# An antibody Fv against ribosomal protein eL30

The starting design is an antibody Fv that sits across a helix and the C-terminal loop of large ribosomal subunit protein eL30 from Yarrowia lipolytica. All structures and binding outcomes here are computed predictions, not measurements.

Target: MTAPKSKKSGDNVNAKLGLAIKSGKYTLGYKSTIKALRQGKAKLVIIAGNTPALRKSEIEYYAMLAKCTVHHFQGGNNELGTSCGRLFRVGAVTIMDAGDSDILTAELS

Starting design: VH: QVQLVQSGAEVKKPGASVKVSCKASGYTFTDYHIHWVRQAPGQGLEWMGRIYPDIGVTKYAPRLQDRVTMTRDTSTSTVYMELSSLRSEDTAVYYCARPDSTGAMAYWGQGTTVTVSS VL: DVVMTQSPLSLPVTLGQPASISCKSSQSLLDLGGDTRLHWFQQRPGQSPRRLIYKVSNRASGVPDRFSGSGSGTDFTLKISRVEAEDVGVYYCMQNIQVPRTFGQGTRLEIK

Backbone model:
Amino acid sequence: MTAPKSKKSGDNVNAKLGLAIKSGKYTLGYKSTIKALRQGKAKLVIIAGNTPALRKSEIEYYAMLAKCTVHHFQGGNNELGTSCGRLFRVGAVTIMDAGDSDILTAELS
Amino acid sequence: QVQLVQSGAEVKKPGASVKVSCKASGYTFTDYHIHWVRQAPGQGLEWMGRIYPDIGVTKYAPRLQDRVTMTRDTSTSTVYMELSSLRSEDTAVYYCARPDSTGAMAYWGQGTTVTVSS
Amino acid sequence: DVVMTQSPLSLPVTLGQPASISCKSSQSLLDLGGDTRLHWFQQRPGQSPRRLIYKVSNRASGVPDRFSGSGSGTDFTLKISRVEAEDVGVYYCMQNIQVPRTFGQGTRLEIK
């Protein structure tokens, strides 16, 4: 059994996103992301690396108007879906309240 | 009704270790960090670290990282804080705390007094 | 580390009078979402800390409206509009913008 003490930080986007999903407020998907941005509820948007260019550009446009940060996830919608604790592909995630996650307070990699 | 119930007071000698438990109830144990904060007699609050019980990932205050270990047992919804190489300066009340969706520590255990004396 | 500096460290107040506690951070506490990560806690004698105010100005549930928080940048204030006997204790500001989380030194509020 591996010793429980860990010096490894949980600072990658996957861990921070998982905690934000469990303890905060969020929405998944393209349409709900645009809606959250237009309503001024979005604190951070994460876009999967394989999101179609037109959708990516539209999200970036609304994020610019809302002054909301966009993070481009290092991975496709399969990996982003898994990071959100889901069994389906996720092309965009919107964080509305980070809960106890550092996703809004630390550099995203 | 979120509750954090800590283990009882401890008296230790310098050089020993202490392990304080914090049993959580009233919520999904794996959804939130548990933080540890201590307070020496007549002194302020010092953040020691936190653990994310879902995967066991920890972050420790740099001043303590060589001596502190936080672990959890998800089957009993309990976190543990172990502090080694105890000194008289480690005499304090040790608190566990859980944040809520706002990110600030909203729920606090009752505290565990650890006394380190020769 | 973010240094949190409170003043005064000791605050004797006459019942019914206002009280004001300052907290200054060594750097900005603003997060990516536009929230400022500054929180206030109260510790009554012999008790665990209790959250009063989160994110500068939001009162936690069950906190009387005589408590208010304000501030921006690195300069924050906790005010009690009319001090009551139950307000005796130590007040701490805390930041959670980065690890380690840090507290101010505490302000001991006492009734004259």

Numbering is sequential along each chain. Binder residues are marked VH or VL; unmarked residues are the target's.

On the helix, VH Tyr52 rests against Leu19, VH Asp31 against Lys22 and VH Tyr32 against Ser23, while VH Asp54 forms a salt bridge with Lys22. In the loop, Asp100 meets VH His33 and VH Pro99, and Asp102 pairs with VH Arg50 and VL Arg101. The VL loops also cover Leu104 and Thr105. Each step modifies the working design, the best one so far.

## Around the target's acidic loop

How do VH Arg50 to Tyr, VH Pro99 to Lys and VL Gly33 to Trp look for binding?

Prediction: Very poor; binding deteriorates sharply. The substitutions remove an arginine paired with Asp102, replace the proline against Asp100 and add bulk near Lys43 and Leu104. The variant cannot be placed reliably, so its contacts are unknown.

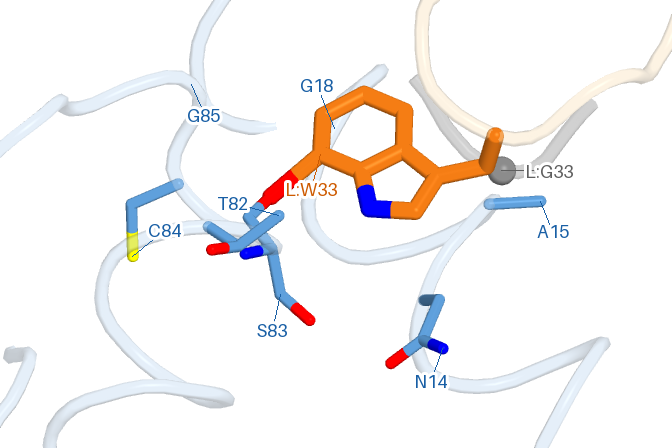
VL Gly33 to Trp, with the old binder overlaid on the new pose: old residue gray, new orange, and target residues, including Asn14, Ala15 and Cys84, blue. Here and below, any dashes link polar atoms that lie close in one sampled model; the description keeps to bonds found in a majority of the models.

Rate VH His33 to Gln, VH Asp54 to Glu, VH Ser101 to Ile and VL Ile97 to Val: does the set help, hurt or stay neutral?

Prediction: It hurts badly. The original residues engage Asp100, Lys22, Gly99 and Thr105, respectively, so much of the interface changes at once. No trustworthy arrangement emerges to show which substitution matters.

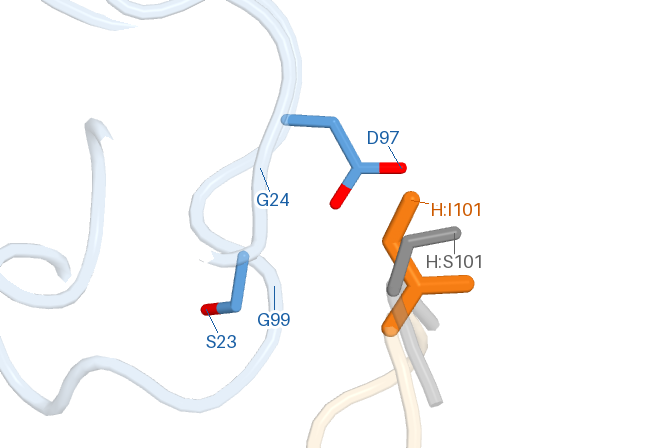
VH Ser101 to Ile, with target Ser23, Gly24, Asp97 and Gly99.

How would binding shift if the binder took on VH Gly103 to Tyr?

Prediction: It would likely weaken. The glycine grazes Gly99 and Asp100, whereas tyrosine finds no lasting partner. Although hydrogen bonds appear elsewhere, VH His33 loses its packing and backbone hydrogen bond with Asp100, suggesting that the ring disturbs this fit.

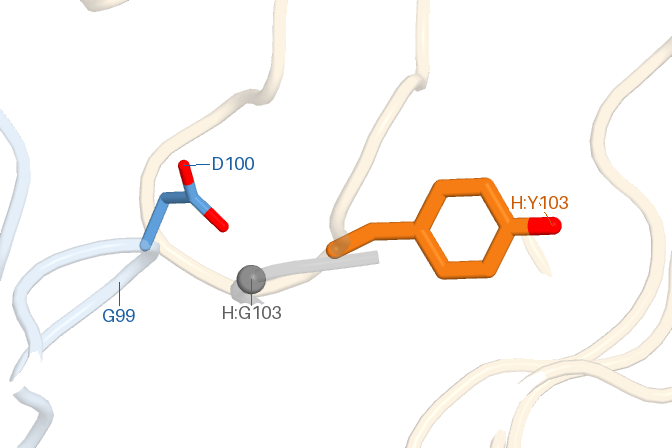
VH Gly103 to Tyr, with target Gly99 and Asp100.

Does combining VH Ser101 to Glu, VL Val99 to Arg and VL Arg101 to Tyr enhance binding?

Prediction: No, it reduces binding. VL Arg99 takes over the salt bridge to Asp102, and VL Tyr101 hydrogen-bonds there too. However, VH Glu101 loses serine's backbone hydrogen bond with Gly99 and brings negative charge near Asp97 and Asp100, a plausible cost.

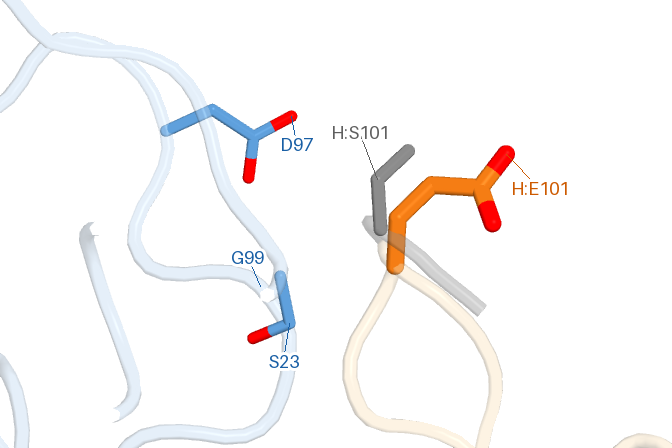
VH Ser101 to Glu, with target Ser23, Asp97 and Gly99.

What would you expect from VH Gly103 to Val, VL Arg37 to His, VL Ile97 to Thr and VL Val99 to Asn?

Prediction: Expect roughly unchanged binding. The binder shifts, with VH Val103 against Asp100 and VL Asn99 hydrogen-bonded to Glu107. Packing on Thr105 fades and the backbone bond to Gly99 disappears, so gains and losses may cancel. The starting design remains the working design.

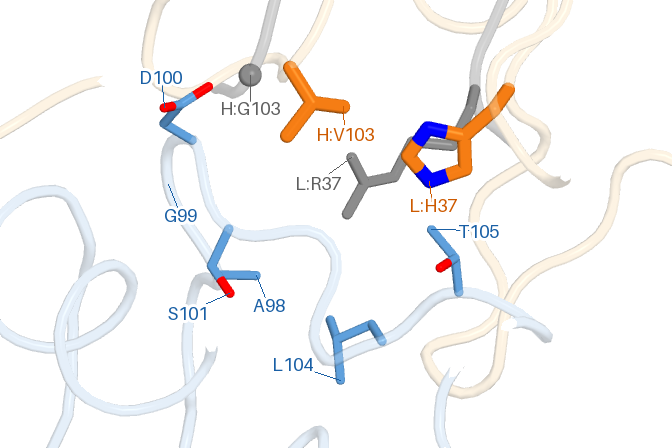
VH Gly103 to Val and VL Arg37 to His, with target Gly99, Asp100, Leu104 and Thr105.

## The VH face, from Ser9 to Asp100

How does VH Val57 to Asp look for binding?

Prediction: Unremarkable, with binding about the same. Valine has no stable partner, while aspartate accepts hydrogen bonds from the backbone of Ser9 and Gly10. Loss of the salt bridge between VH Arg50 and Asp102 may offset this. Valine stays.

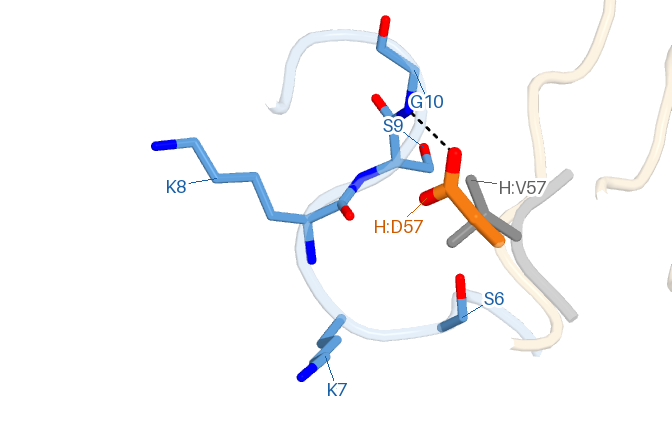
VH Val57 to Asp, with target Ser6 through Gly10.

Rate VH His33 to Asn: helps, hurts, or neutral?

Prediction: Helps. Like histidine, asparagine touches and hydrogen-bonds to Asp100, although the backbone bond goes. Asp100 also gains a hydrogen bond from VH His35 and a salt bridge from VL Arg101, perhaps because the smaller side chain improves access. VH Asn33 enters the working design.

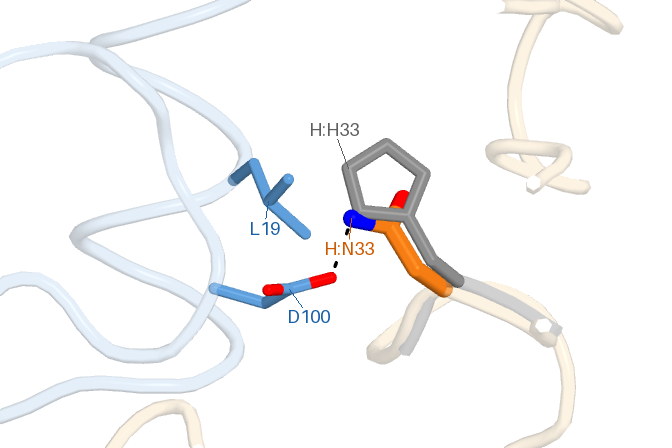
VH His33 to Asn, with target Leu19 and Asp100.

How would binding shift with VH Thr30 to Trp, VH Val57 to Asn, VH Pro99 to His and VL Lys55 to Asn?

Prediction: It would probably not shift. VH His99 reaches Gly99 as well as Asp100, but the tryptophan only brushes Lys22, as threonine does. The variant gives up the working design's contact of VH Val57 with Ser9 and salt bridge from VL Lys55 to Asp97, and is not kept.

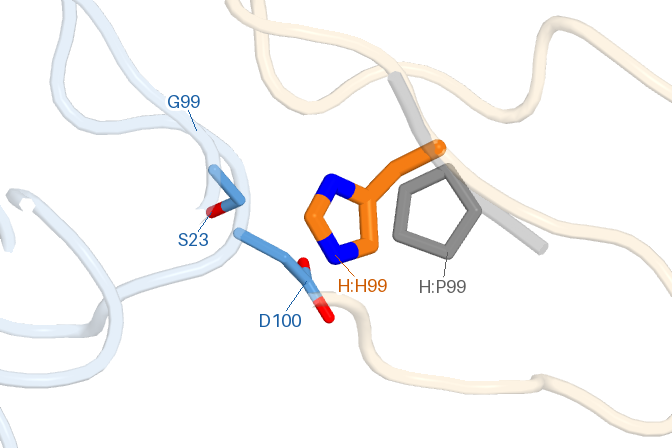
VH Pro99 to His, with target Ser23, Gly99 and Asp100.

Does the variant with VH Val57 to Glu, VH Asp100 to Glu, VH Ser101 to Gly and VH Met105 to Ile enhance binding?

Prediction: No, it reduces binding. Glycine preserves the backbone bond with Gly99, but VH Glu57 leaves Ser9, and neither VH Glu100 nor VH Ile105 holds the target. The binder moves, parting VL Arg37 from Thr105 and VL Arg101 from target Asp100, which may explain the decline.

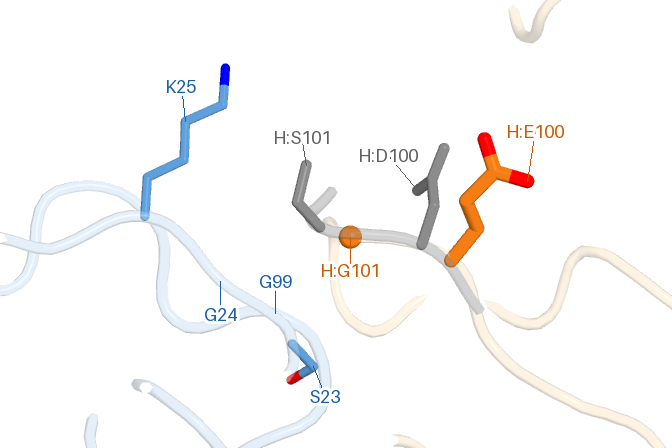
VH Ser101 to Gly and VH Asp100 to Glu, with target Ser23, Lys25 and Gly99.

## The flanks at Leu104 and the helix

What would you expect if VL Asp31 to Gln were applied?

Prediction: Expect weaker binding, likely. Either residue lies against Leu104, but with glutamine the binder shifts. VL Leu32 loses its packing and backbone bond with Leu104, and VH Ser101 releases Gly99. The shorter aspartate may help position its loop.

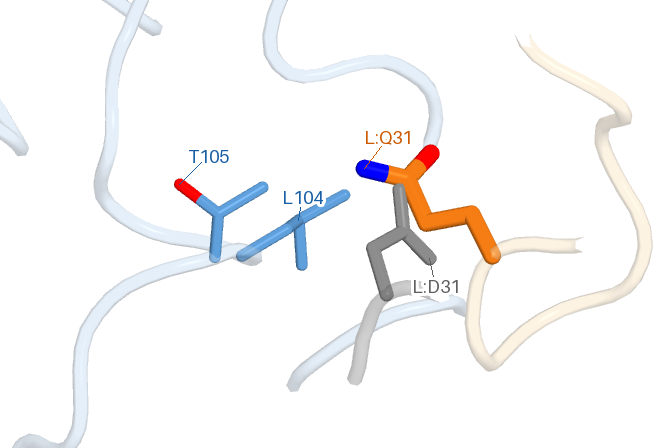
VL Asp31 to Gln, with target Leu104 and Thr105.

How does VH Ile55 to Val look for binding?

Prediction: Unremarkable; binding is essentially unchanged. Isoleucine only skims Ala15, and the shorter valine loses that touch, which apparently contributes little here. Isoleucine stays.

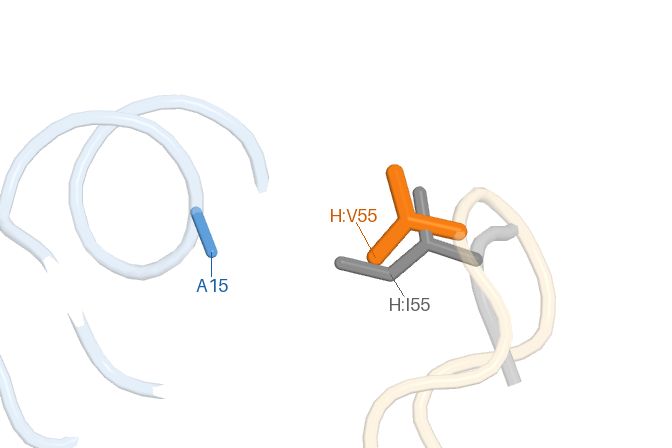
VH Ile55 to Val, with target Ala15.

Rate VH Asp54 to Glu, VH Ser101 to Arg and VL Ile97 to Leu: helpful, harmful or neutral?

Prediction: Harmful. The new residues preserve the respective contacts with Lys22, Gly99 and Thr105. However, VH Arg101 puts positive charge beside Lys25, and VL Arg101 loses its salt bridge to Asp100. Either could contribute.

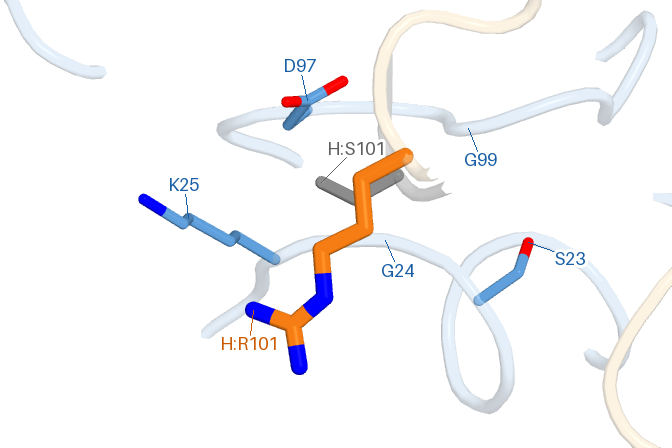
VH Ser101 to Arg, with target Lys25, Asp97 and Gly99.

## Between the helix and Asp100

How would binding shift if the binder took on VH Asn33 to Leu, VH Val57 to Glu and VH Ser101 to Gly?

Prediction: It would probably strengthen. VH Leu33 trades a polar contact with Asp100 for hydrophobic packing on Leu19. The binder resettles, with the VH Gly101 backbone bonding to Asp100 instead of Gly99 and VH Asp31 forming a salt bridge with Lys22. VH Glu57 leaves Ser9 and merely grazes Ala15.

All three substitutions are carried forward. The glutamate and glycine also appear in an earlier losing set, so their value seems to depend on what accompanies them.

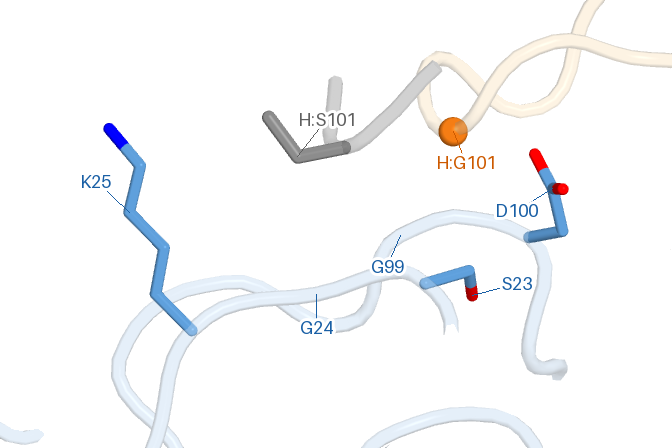
VH Ser101 to Gly, with target Lys25, Gly99 and Asp100.

Does combining VH Ile55 to Tyr, VH Thr102 to Tyr, VH Gly103 to Tyr and VL Arg101 to Asn enhance binding?

Prediction: No, it greatly reduces binding. VH Tyr55 adds packing around Asn14, and VH Tyr102 around Lys25. Yet the backbone bonds from VH Thr102 and VH Gly103 to Asp100 vanish, as does the salt bridge from VL Arg101 to Asp102. Aromatic surface seems a poor replacement for these polar anchors.

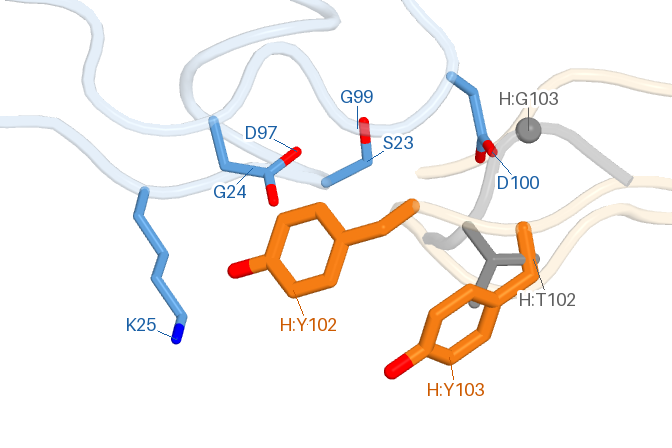
VH Thr102 to Tyr and VH Gly103 to Tyr, with target Lys25, Asp97, Gly99 and Asp100.

What would you expect from VH Thr30 to Glu, VH Glu57 to Met, VH Pro99 to Asn and VH Asp100 to Tyr?

Prediction: Expect much weaker binding. Methionine settles against Asp11 and Ala15, and VH Asn99 and VH Tyr100 hydrogen-bond to target Asp100. But VH Thr102 and VH Gly103 lose their bonds to that aspartate, and VH Glu30 lacks threonine's backbone bond to Lys22. Removing the rigid proline may reshape CDR-H3, though this step does not isolate it.

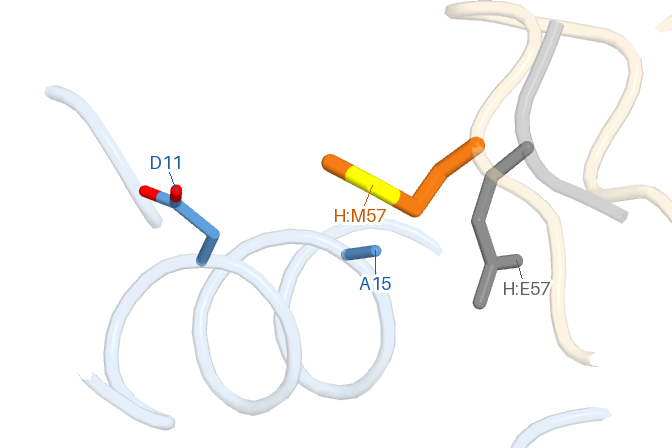
VH Glu57 to Met, with target Asp11 and Ala15.

How do VH Leu33 to His, VH Glu57 to Lys, VH Gly101 to His and VL Thr36 to Ser look for binding?

Prediction: Poor; binding deteriorates. VH His33 keeps Leu19 and bonds to Asp100, while VH His101 exchanges the backbone bond to Asp100 for bonds with Gly99 and Asp97. The lysine and serine find no steady partners. Lys22 loses its links to VH Thr30 and VH Asp31, possibly outweighing the gains.

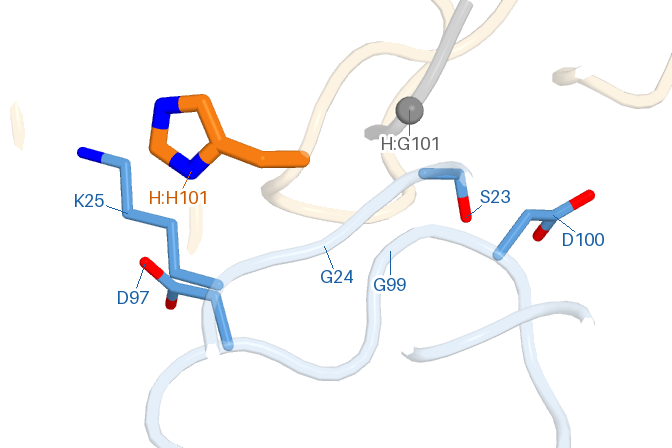
VH Gly101 to His, with target Lys25, Asp97, Gly99 and Asp100.

## The target's tail and the third loops

Rate VH Asp54 to Glu, VH Glu57 to Asn, VL Ile97 to Gln and VL Val99 to Gly: helpful, harmful or neutral?

Prediction: Helpful. VH Glu54 retains the salt bridge to Lys22, and VH Asn57 still only brushes Ala15. VL Gln97 keeps the packing on Thr105 and adds a backbone bond with Ala106, while VL Gly99 comes just within reach of Glu107. VH Gly103 gains a backbone bond with target Gly99. Better backbone pairing may explain the improvement, and all four substitutions join the working design.

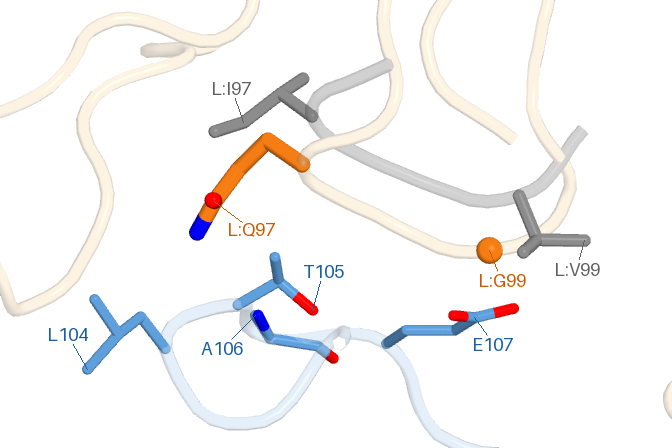
VL Ile97 to Gln and VL Val99 to Gly, with target Leu104 through Glu107.

How would binding shift with VH Leu33 to His, VL Asn96 to Thr, VL Gln97 to Ile and VL Gly99 to Val?

Prediction: It would likely weaken. Histidine still meets Leu19, and threonine loses only a faint touch on Asp102. With isoleucine and valine restored, the newly gained backbone bonds to Ala106 and target Gly99 are absent, supporting the idea that they matter.

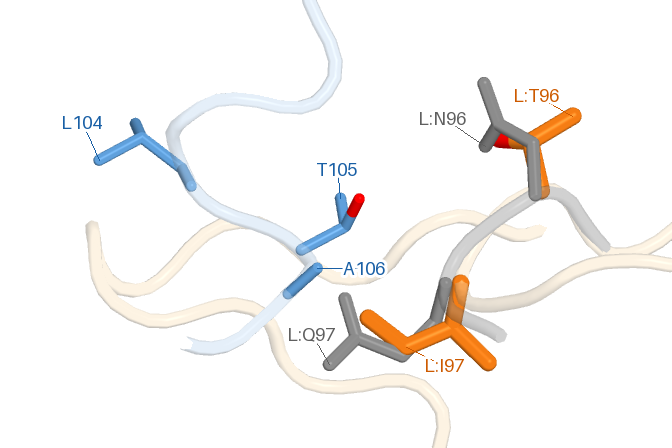
VL Gln97 to Ile and VL Asn96 to Thr, with target Leu104, Thr105 and Ala106.

Does combining VH Pro99 to Ser, VH Gly101 to Arg, VH Gly103 to Phe and VL Arg37 to Tyr enhance binding?

Prediction: No, it reduces binding severely. The replaced VH residues cradle Asp100, and VL Arg37 rests on Thr105. Large side chains may crowd that cradle, but the modelled complex is too uncertain to confirm it.

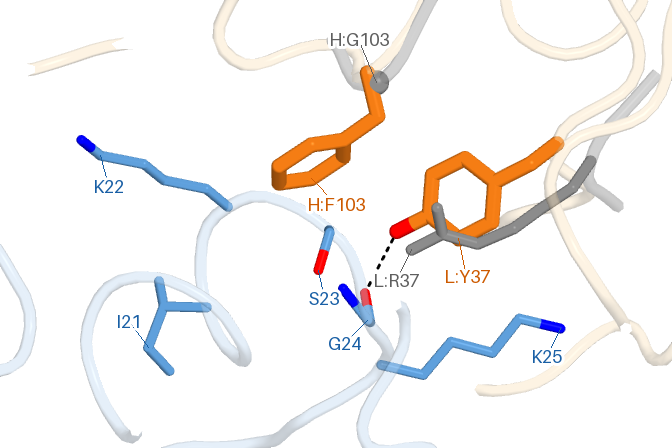
VH Gly103 to Phe and VL Arg37 to Tyr, with the old binder overlaid on the new pose and target Ile21 through Lys25.

## The whole interface

The best design carries VH His33 to Leu, VH Asp54 to Glu, VH Val57 to Asn, VH Ser101 to Gly, VL Ile97 to Gln and VL Val99 to Gly. It is predicted to bind far better than the start, with a confidently modelled interface.

Final design: VH: QVQLVQSGAEVKKPGASVKVSCKASGYTFTDYLIHWVRQAPGQGLEWMGRIYPEIGNTKYAPRLQDRVTMTRDTSTSTVYMELSSLRSEDTAVYYCARPDGTGAMAYWGQGTTVTVSS VL: DVVMTQSPLSLPVTLGQPASISCKSSQSLLDLGGDTRLHWFQQRPGQSPRRLIYKVSNRASGVPDRFSGSGSGTDFTLKISRVEAEDVGVYYCMQNQQGPRTFGQGTRLEIK

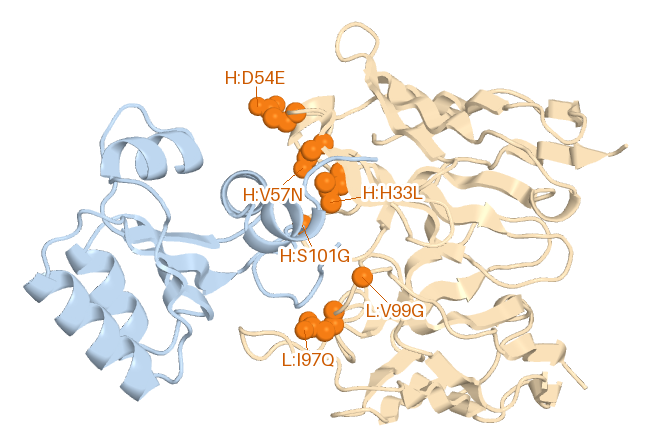
The final complex, with the target pale blue, the binder pale orange and side chains that differ from the start as orange spheres.

At the centre, the predictions favor a compact CDR-H3 that offers its backbone to target Asp100. VH Pro99 packs there, and VH Gly101, VH Thr102 and VH Gly103 supply hydrogen bonds, although VH Asp100 remains a nearby like charge. On the helix, they favor hydrophobic surfaces against Leu19, from VH Leu33 and VH Tyr52, and acids beside Lys22, from VH Asp31 and VH Glu54.

Along the tail, the favored arrangement keeps VL Asp31 and VL Leu32 on Leu104, VL Arg37 on Thr105, and the VL Gln97 backbone paired with Ala106. Opposite charges complete it: VL Arg101 with Asp102, and VL Asp35 with Lys43.

The clearest substitutions to avoid are VH Gly103 to Tyr and VL Asp31 to Gln, each predicted to weaken binding alone. With less certainty, because they come in combinations, the predictions also disfavor large or charged residues at VH position 101 and added bulk that costs the backbone bonds to target Asp100.